# Fitting an Antibody Fv to a Helical Face of a DUF3052 Protein

The surface the binder covers is built mostly from helices, with loops at its edges. Much of it is greasy, with small side chains and a few aromatic rings, but it is dotted with polar and charged groups and some exposed backbone. It belongs to a DUF3052 domain-containing protein from unclassified Azospirillum, and the sequence shown may be one domain of it. The binder is an antibody Fv, a VH paired with a VL.

Every structure here is modelled, and every verdict comes from predicted interface scores, not from affinities measured at the bench. Whether any of these designs really binds is unknown.

Target sequence: MPDTLPETLLLTPGTRARLIGLPKSLAPLFEPLPPGVHLNESGAEPAGWLMLFAKDRPALDAFATVAVSEVAYDGVLWIAHREDHLPADTVRQAMEPFGFDAVAAAPLTEAWMALRFRPKERVAPEI

Starting design: VH: QVQLVQSGAEVKKPGSSVKVSCKASGYTSSNYFIHWVRQAPGQGLEWMGWILMGNGVTQYNEKFKGRVTITADKSTSTAYMELSSLRSEDTAVYYCARDYGSGFYWGQGTTVTVSS VL: DIQMTQSPSSLSASVGDRVTITCKASQNIYDALAWYQQKPGKAPKSLISSASTLQSGVPSRFSGSGSGTDFTLTISSLQPEDFATYFCQQQTGPAATFGQGTKVEIK

Structure prediction before any mutation:
Amino acid sequence: MPDTLPETLLLTPGTRARLIGLPKSLAPLFEPLPPGVHLNESGAEPAGWLMLFAKDRPALDAFATVAVSEVAYDGVLWIAHREDHLPADTVRQAMEPFGFDAVAAAPLTEAWMALRFRPKERVAPEI
Amino acid sequence: QVQLVQSGAEVKKPGSSVKVSCKASGYTSSNYFIHWVRQAPGQGLEWMGWILMGNGVTQYNEKFKGRVTITADKSTSTAYMELSSLRSEDTAVYYCARDYGSGFYWGQGTTVTVSS
Amino acid sequence: DIQMTQSPSSLSASVGDRVTITCKASQNIYDALAWYQQKPGKAPKSLISSASTLQSGVPSRFSGSGSGTDFTLTISSLQPEDFATYFCQQQTGPAATFGQGTKVEIK
């Protein structure tokens, strides 16, 4: 059986999760949430799971630092993008100054893809 | 409460270097930005660069590239800014600031005076 | 780099006046703009984040508006303690930039 969307996105039960810039049309993708997931809970605690929706380069530039600041160190960080408006290579380039590498991709819809990022030092090196 | 405490005022000669410290306390996460911003007398705020405390990655304002080095000691939650080859126009108050993504929370400032 | 153009550079006003300060970004920054107050000899203090979000402990006479490239800080009824310099600030991509500041003088 193929994984569910939460399984594909590494959104596990009990996780403190954040969605930044979620388009209204995509809200059904995150309903229902896994048991005990706390979505966009207020407070200073970093999120173990975060997805930033960047519809274009200005949105990515405006909110990338927010996303990096709000996700826990080596927490699950996704950047959702539309290839026809914001190519994956552009997303990778925008995250490079923060020291993040793309490590996975997942489709969300026909139009939206998500890239998962990790701190460069957490990515396994070449032998 | 998060607090940023900076090292004390410095008087330096041209050509020397200065290293300012910024200690973050009351903090439970290691993943945050510390920015360095300076303000010359009667002037505005000038961004110098940042460090991401979680991974040690830095970015610098190109104006200061080659003269500024930002480092961190994660075990003490302390960031450092070192400015080399000092000139009289480097006389300023140097601030560290924690970036909350939507704005800054500032340290108290460190006055650096460069005079012969 | 994104340039922030702030105006006016200074103004003089009476207690009770409505004061408006503007900040213009050289490109779209959505609502990624903060406003700071700085009194002489002190570090800047956050007033507004995300263009319009009033920070805790900031009097309600302060408000922020705008999105995209044009932003406004408003003081609805100026008080004597509002004498200060005000800065806007944006943070997009890997850099931060500030407006040059607006000095508000009270008569």
């Amino acid at each position: 059986m193929p994984d569910t969307l939460p399984e594909t996105l590494l959104l596990t039960p009990g996780t403190r999760a954040r969605l930044i810039g979620l388009p209204k049309s995509l809200a059904p993708l995150f309903e229902p949430l896994p048991p005990g997931v706390h979505l966009n809970e207020s407070g200073a605690e970093p999120a173990g799971w975060l997805m930033l929706f960047a519809k274009d380069r200005p949105a990515l530039d405006a909110f990338a630092t927010v996303a990096v600041s709000e996700v826990a160190y080596d927490g699950v960080l996704w950047i959702a993008h539309r290839e026809d408006h914001l190519p994956a290579d552009t997303v990778r380039q925008a995250m490079e100054p923060f020291g993040f590498d793309a490590v996975a991709a997942a489709p969300l819809t026909e139009a939206w893809m998500a890239l998962r990022f990790r701190p460069k030092e957490r990515v396994a090196p070449e032998i | 409460q998060v607090q940023l405490v900076q090292s004390g005022a410095e008087v330096k000669k041209p050509g020397s270097s200065v290293k300012v410290s910024c200690k973050a306390s009351g903090y439970t996460s290691s993943n945050y930005f510390i920015h360095w911003v300076r303000q010359a007398p009667g002037q505005g705020l000038e961004w110098m660069g940042w460090i991401l405390m979680g991974n040690g990655v830095t970015q610098y304002n190109e104006k200061f590239k080659g003269r500024v080095t930002i480092t961190a000691d994660k075990s003490t939650s302390t960031a450092y800014m070192e400015l080399s080859s000092l000139r009289s126009e480097d006389t300023a108050v140097y601030y560290c600031a924690r970036d909350y993504g939507s704005g800054f929370y500032w340290g108290q400032g460190t006055t650096v005076t460069v005079s012969s | 780099d994104i340039q922030m153009t702030q105006s006016p550079s200074s103004l003089s006003a009476s207690v009770g006046d409505r004061v408006t300060i503007t900040c213009k970004a050289s490109q779209n920054i959505y609502d990624a703009l903060a406003w700071y107050q700085q009194k002489p000899g002190k570090a800047p203090k956050s007033l507004i984040s995300s263009a319009s979000t009033l920070q805790s402990g900031v009097p309600s006479r302060f408000s922020g508006s705008g999105s995209g490239t044009d932003f406004t800080l408003t003081i609805s009824s100026l008080q004597p303690e509002d004498f200060a310099t005000y800065f806007c600030q944006q943070q997009t991509g890997p850099a931060a930039t500030f407006g040059q500041g607006t000095k508000v003088e009270i008569k």

Residues are numbered sequentially along each chain, not by an antibody scheme. In the starting model, VH lies over target residues Val68 to Tyr73 and Phe98, while VL covers the stretch from Lys55 to Phe63. The starting design is the first parent, and each candidate is compared with the parent of its moment.

## 1. VH Asn31→Asp/Phe33→Leu

Both residues sit in CDR-H1. In the parent, the Asn31 side chain hydrogen-bonds to the target's backbone at Val68 and Val71 and rests against Tyr73. Phe33 lies against Val68, Ser69 and Phe98. Is predicted binding increased, decreased or unchanged by this pair of edits?

Decreased, and by a large margin, so the parent stays. The model gives no reliable placement for either new side chain. Asp brings a negative charge and Leu lacks an aromatic ring; either change may hurt, and the pair cannot say which matters more.

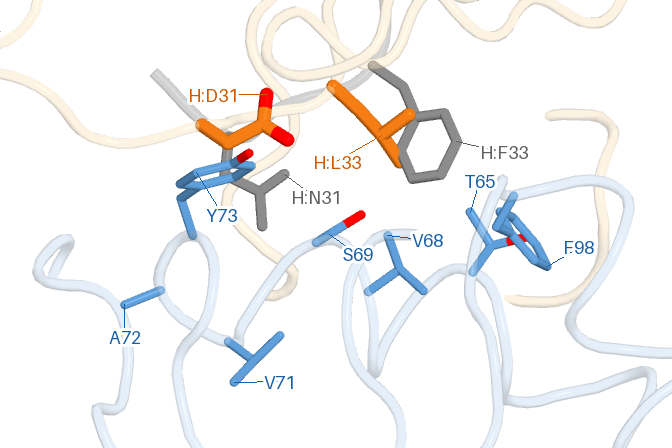
VH Asn31→Asp/Phe33→Leu, with the old side chains in gray, the new ones in orange and target residues including Val68, Val71, Tyr73 and Phe98 in blue. These views use one predicted model apiece and draw its polar contacts as dashes; only those that persist from model to model count as bonds in the text.

## 2. VL Thr92→Lys/Gly93→Ser

Now CDR-L3. Thr92 touches the target's Asp61 and Ala62, and Gly93 shares a backbone-to-backbone hydrogen bond with Asp61. Does placing Lys and Ser here bring about stronger predicted binding than the parent's?

No, predicted binding weakens greatly, and the parent is kept. A positive Lys near a negative Asp61 looks attractive on paper, yet the new side chains have no dependable position in the model. The contacts do not explain the loss, nor do they divide it between the two edits.

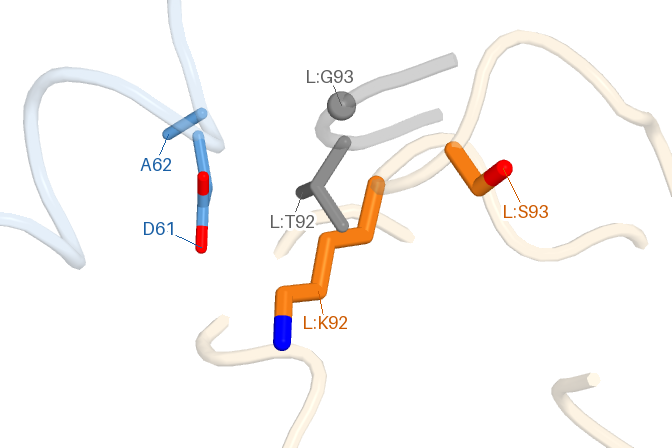
VL Thr92→Lys/Gly93→Ser, shown with target residues Asp61 and Ala62.

## 3. VH Asn55→Arg

Asn55, in CDR-H2, uses its side chain to hydrogen-bond to the target's backbone at Phe98. What consequence would a long, charged Arg have for predicted binding?

Binding is predicted to become much weaker, and the parent does not change. Arg55 cannot be placed with confidence, so its contacts cannot be read. A likely reason is size: Arg is far bulkier than the compact Asn it replaces.

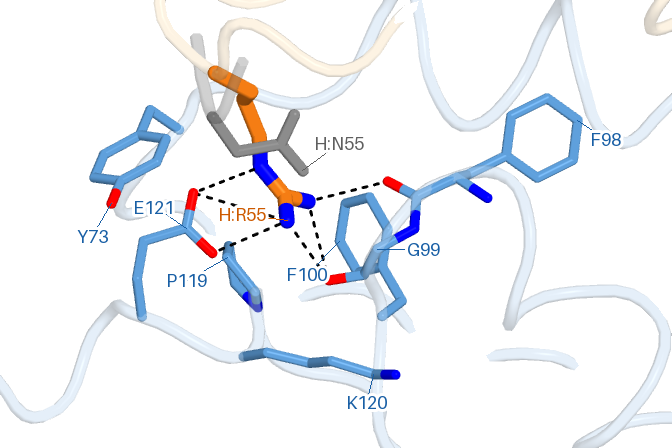
VH Asn55→Arg, shown with target residues including Tyr73, Phe98, Phe100 and Glu121.

## 4. VL Tyr30→Gln

Tyr30, in CDR-L1, spreads over the target's Lys55, Pro58, Ala59, Ala62 and Phe63, and also hydrogen-bonds to Asp56. Gln is polar too, but has no ring. How should the effect on predicted binding be classed: increased, decreased or unchanged?

Decreased, again heavily, leaving the parent in place. The model offers no trustworthy position for Gln30. The missing aromatic ring is the probable cause, since that ring covers much of this greasy patch.

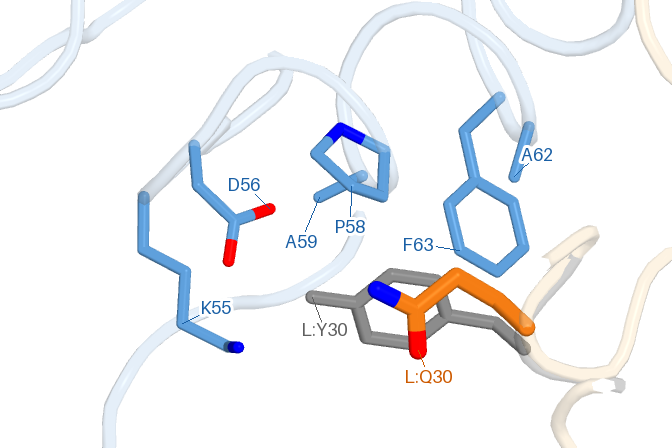
VL Tyr30→Gln, shown with target residues Lys55, Asp56, Pro58, Ala59, Ala62 and Phe63.

## 5. VL Asp31→Tyr/Pro94→Val

Asp31, in CDR-L1, only grazes the target's Phe63. Pro94, in CDR-L3, has equally slight contact with Pro97 and Phe98. Does swapping in Tyr and Val give stronger predicted binding than the parent has?

Yes, stronger binding is predicted, a plain gain, and both edits are carried forward in a new parent. Val94 now sits firmly against Pro97 and Phe98, while Tyr31 still only brushes Phe63. Greasy Val against greasy neighbors may well help, but the edits came together, so neither can claim the credit.

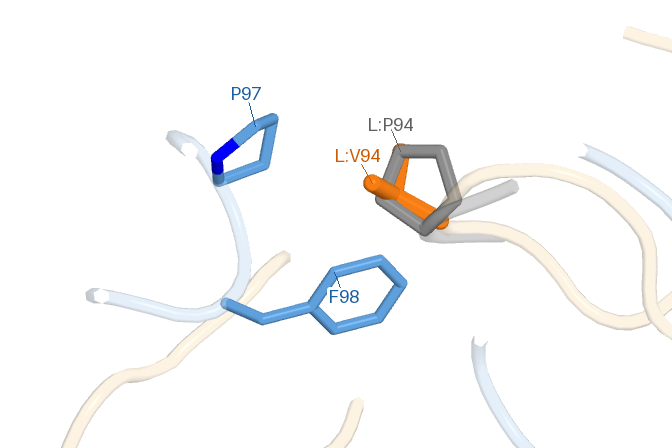
VL Pro94→Val, shown with target residues Pro97 and Phe98.

## 6. VL Asn28→Leu/Gly93→Asp

In the new parent, Asn28 of CDR-L1 rests on the target's Pro58, and Gly93 of CDR-L3 keeps its backbone pairing with Asp61. What would Leu and Asp at these positions do to predicted binding?

They make it much weaker, so the parent holds. Neither new side chain settles into a believable position. Asp93 would put a negative charge close to the target's own negative Asp61, which is a plausible problem, though the share owed to Leu28 remains unknown.

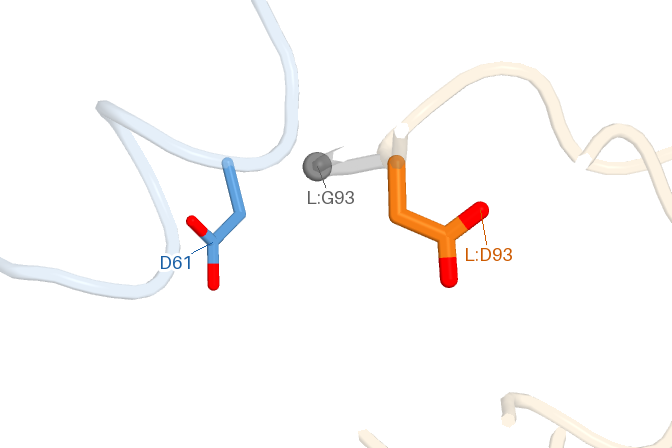
VL Gly93→Asp, shown with target residue Asp61.

## 7. VH Phe33→Lys/Val57→Thr

Phe33 now also touches the target's Thr65, along with Val68, Ser69 and Phe98. Val57, in CDR-H2, lies against Phe98. With Lys and Thr in their places, is predicted binding increased, decreased or unchanged?

Decreased, by a wide margin, and the parent stands. Lys33 reaches Thr65, with a hydrogen bond as well as packing, but loses Val68, Ser69 and Phe98. Thr57 keeps Phe98 and adds a side-chain hydrogen bond to its backbone. Elsewhere, VL Tyr30 loses its bond to Asp56. Charged Lys is probably a poor stand-in for an aromatic ring on this greasy surface.

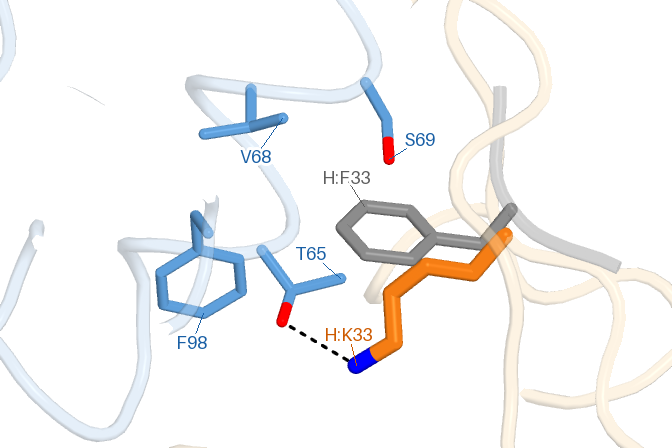
VH Phe33→Lys, shown with target residues Thr65, Val68, Ser69 and Phe98.

## 8. VH Tyr100→Leu

Tyr100 sits in CDR-H3 and makes only marginal contact with the target's Ser69. Leu is smaller and has neither ring nor hydroxyl. Does this edit bring about stronger predicted binding than the parent's?

Yes, binding is predicted to be stronger, again a plain gain, and Leu100 joins the parent. Yet Leu100 has no steady contact with the target at all. The contacts therefore do not explain the improvement.

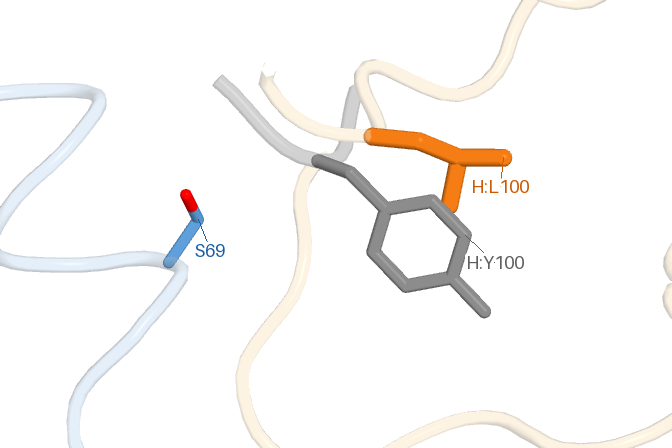
VH Tyr100→Leu, shown with target residue Ser69.

## 9. VL Gln91→Leu

Gln91, in CDR-L3, leans on the target's Thr65. What consequence does trading its polar amide for a greasy Leu have for predicted binding?

Almost none; predicted binding is about the same, and the parent is retained. Leu91 rests on Thr65 just as Gln91 did. The two side chains are similar in size, which may be why the swap is tolerated.

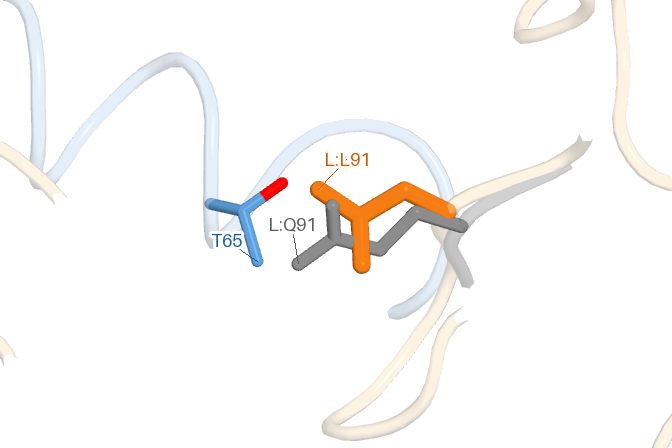
VL Gln91→Leu, shown with target residue Thr65.

## 10. VL Tyr30→Ala

Back to Tyr30, which in the current parent covers the target's Lys55, Pro58, Ala59 and Phe63 and hydrogen-bonds to Asp56. Ala removes nearly all of that side chain. Should the effect on predicted binding be called an increase, a decrease or no change?

A decrease, plain though not among the largest, and the parent remains. Ala30 merely skims Pro58, Ala59 and Ala62. Other contacts go too: VH Gln59 with the Pro97 backbone, VL Tyr31 with Phe63, and VL Val94 with Phe98. Ala is probably just too small to cover what the ring covered.

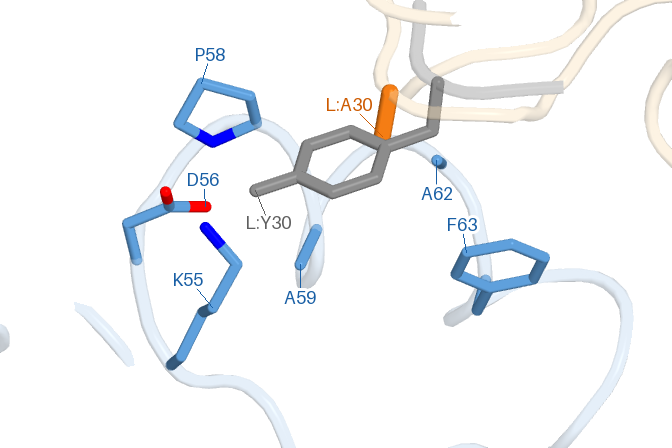
VL Tyr30→Ala, shown with target residues Lys55, Asp56, Pro58, Ala59, Ala62 and Phe63.

## 11. VH Tyr27→Gly/Phe33→Leu

Tyr27, in CDR-H1, rests on the target's Ala44, and Phe33 still spans Thr65, Val68, Ser69 and Phe98. Do Gly and Leu here yield stronger predicted binding than the parent's?

No, binding is predicted to weaken sharply, and the parent is unchanged. Gly27 has no lasting contact, and Leu33 holds on to Thr65 alone. VH Thr28 gains Glu45, and the backbone of VL Gly93 gains a hydrogen bond to Thr65, but these do not make up the loss. Both edits remove an aromatic ring, which likely costs coverage, in shares that cannot be separated.

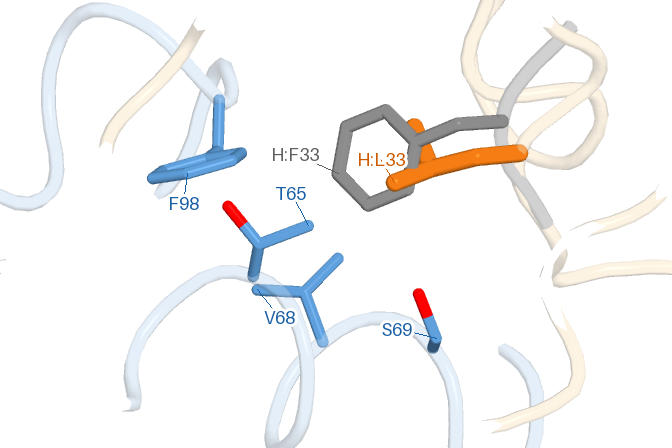
VH Phe33→Leu, shown with target residues Thr65, Val68, Ser69 and Phe98.

## 12. VH Phe33→Tyr

This time Phe33 changes alone, from the same contacts with Thr65, Val68, Ser69 and Phe98. Tyr keeps the ring and adds a hydroxyl. What does that small addition do to predicted binding?

It makes binding much weaker in the prediction, so the parent keeps Phe. Tyr33 has no dependable placement. The extra polar group may be unwelcome where Phe meets a largely greasy surface.

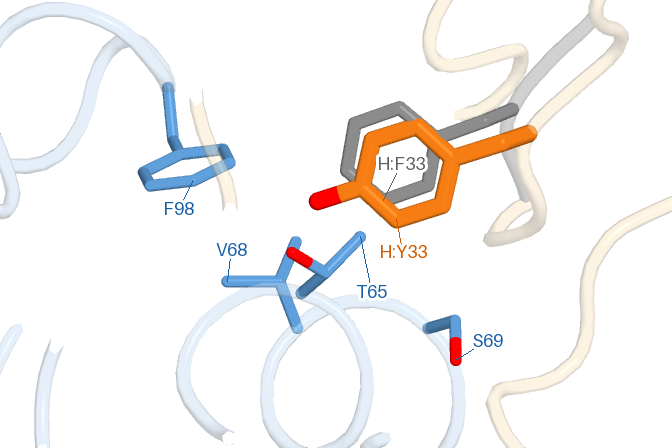
VH Phe33→Tyr, shown with target residues Thr65, Val68, Ser69 and Phe98.

## 13. VH Phe33→Trp

Trp is also aromatic, but larger than the Phe33 that touches Thr65, Val68, Ser69 and Phe98. With this single edit, is predicted binding increased, decreased or unchanged?

Decreased, once more by a large margin, and the parent persists. The model cannot place Trp33 convincingly. Its greater bulk is the likeliest difficulty, which suggests that an aromatic ring alone does not satisfy this position.

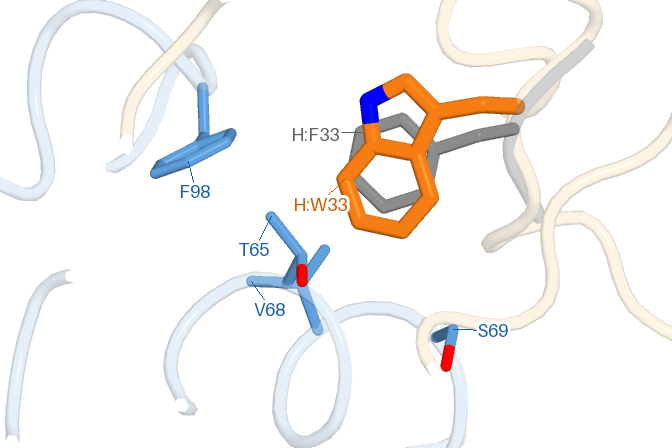
VH Phe33→Trp, shown with target residues Thr65, Val68, Ser69 and Phe98.

## 14. VL Tyr30→Asp/Thr92→Ile

Tyr30 has the contacts described for the Ala edit, including its hydrogen bond to the target's Asp56. Thr92 touches Asp61 and Ala62. Does replacing them with Asp and Ile give stronger predicted binding than the parent's?

No, predicted binding falls steeply, and the parent stays. Asp30 only grazes Ala59, Ala62 and Phe63, while Ile92 keeps Asp61 but not Ala62. VH Gln59 loses the Pro97 backbone, and VL Tyr31 loses Phe63. A small, negative side chain is probably a poor substitute for Tyr's ring, though Ile92 may contribute.

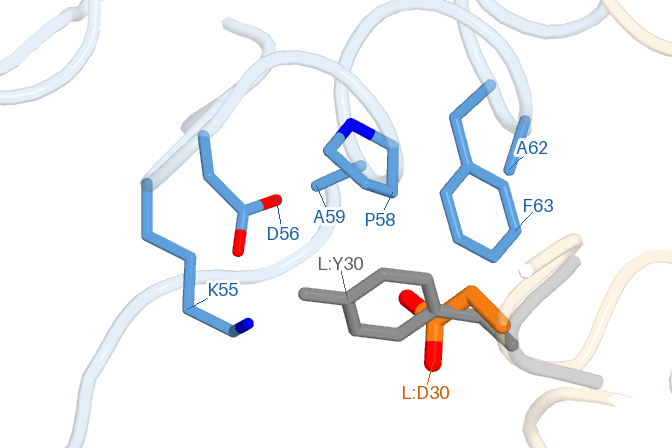
VL Tyr30→Asp, shown with target residues Lys55, Asp56, Pro58, Ala59, Ala62 and Phe63.

## 15. VH Asn55→Tyr/VL Gly93→Tyr

Asn55 still bonds through its side chain to the Phe98 backbone, and Gly93 still pairs with Asp61, backbone to backbone. What consequence do two Tyr residues have for predicted binding?

Binding is predicted to become weaker, a plain loss, and the parent is kept. Tyr55 finds Tyr73, Phe100 and Pro119 but gives up the bond to Phe98. Tyr93 keeps its backbone bond and also packs against Asp61. Meanwhile VH Phe33 loses Ser69, and VL Val94 loses Phe98. Bulk at one or both positions may disturb neighboring contacts.

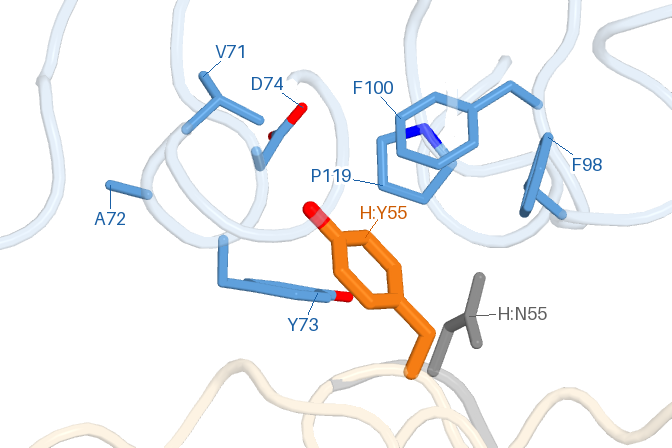
VH Asn55→Tyr, shown with target residues including Val71, Tyr73, Phe98, Phe100 and Pro119.

## The overall best

The best design is the parent that took on VH Tyr100→Leu, which also carries VL Asp31→Tyr/Pro94→Val. It is predicted to bind far better than the starting design, and its modelled interface is a confident one.

Final design: VH: QVQLVQSGAEVKKPGSSVKVSCKASGYTSSNYFIHWVRQAPGQGLEWMGWILMGNGVTQYNEKFKGRVTITADKSTSTAYMELSSLRSEDTAVYYCARDLGSGFYWGQGTTVTVSS VL: DIQMTQSPSSLSASVGDRVTITCKASQNIYYALAWYQQKPGKAPKSLISSASTLQSGVPSRFSGSGSGTDFTLTISSLQPEDFATYFCQQQTGVAATFGQGTKVEIK

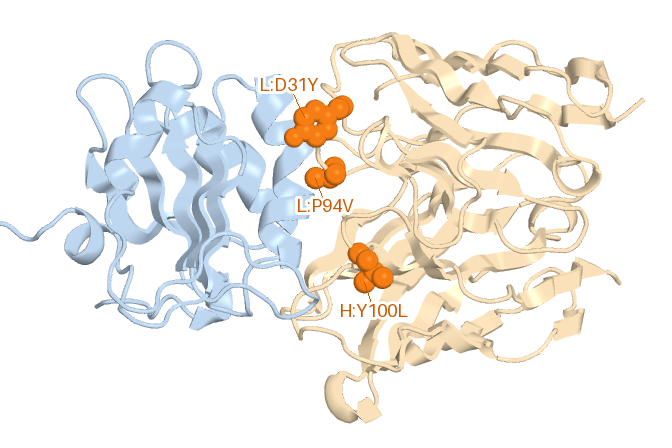
The whole final complex, with the target in pale blue, the binder in pale orange and the side chains that differ from the start as orange spheres.

## What this target wants from a binder

The predictions favor a ring of just the right size at VH 33, against Thr65, Val68, Ser69 and Phe98. Phe serves there; Tyr and Trp each fail alone, and Leu and Lys fail in company with other edits. VL 30 also favors an aromatic side chain, Tyr, over Lys55 to Phe63: Gln and Ala each lose alone, and Asp loses in a pair.

At VH 55, the predictions favor a compact polar side chain that can bond to the Phe98 backbone. Arg is heavily penalized alone, and Tyr loses alongside another edit. VH Asn31 plays a similar part at Val68 and Val71, but its only test was a paired one. VL Gly93, beside Asp61, is best left alone, with the same caution: Ser, Asp and Tyr all lost there, always with a partner.

Greasy Val at VL 94, against Pro97 and Phe98, belongs to a favorable pair with Tyr31. VL 91 accepts either Gln or Leu. VH 100 favors Leu over Tyr, for reasons the contacts do not show.

What to avoid, then, is charge or extra bulk where Phe33 and Asn55 sit, and the loss of the ring at Tyr30. New contacts are no guarantee of a gain: Tyr55 made several, and its candidate was still predicted to bind less well.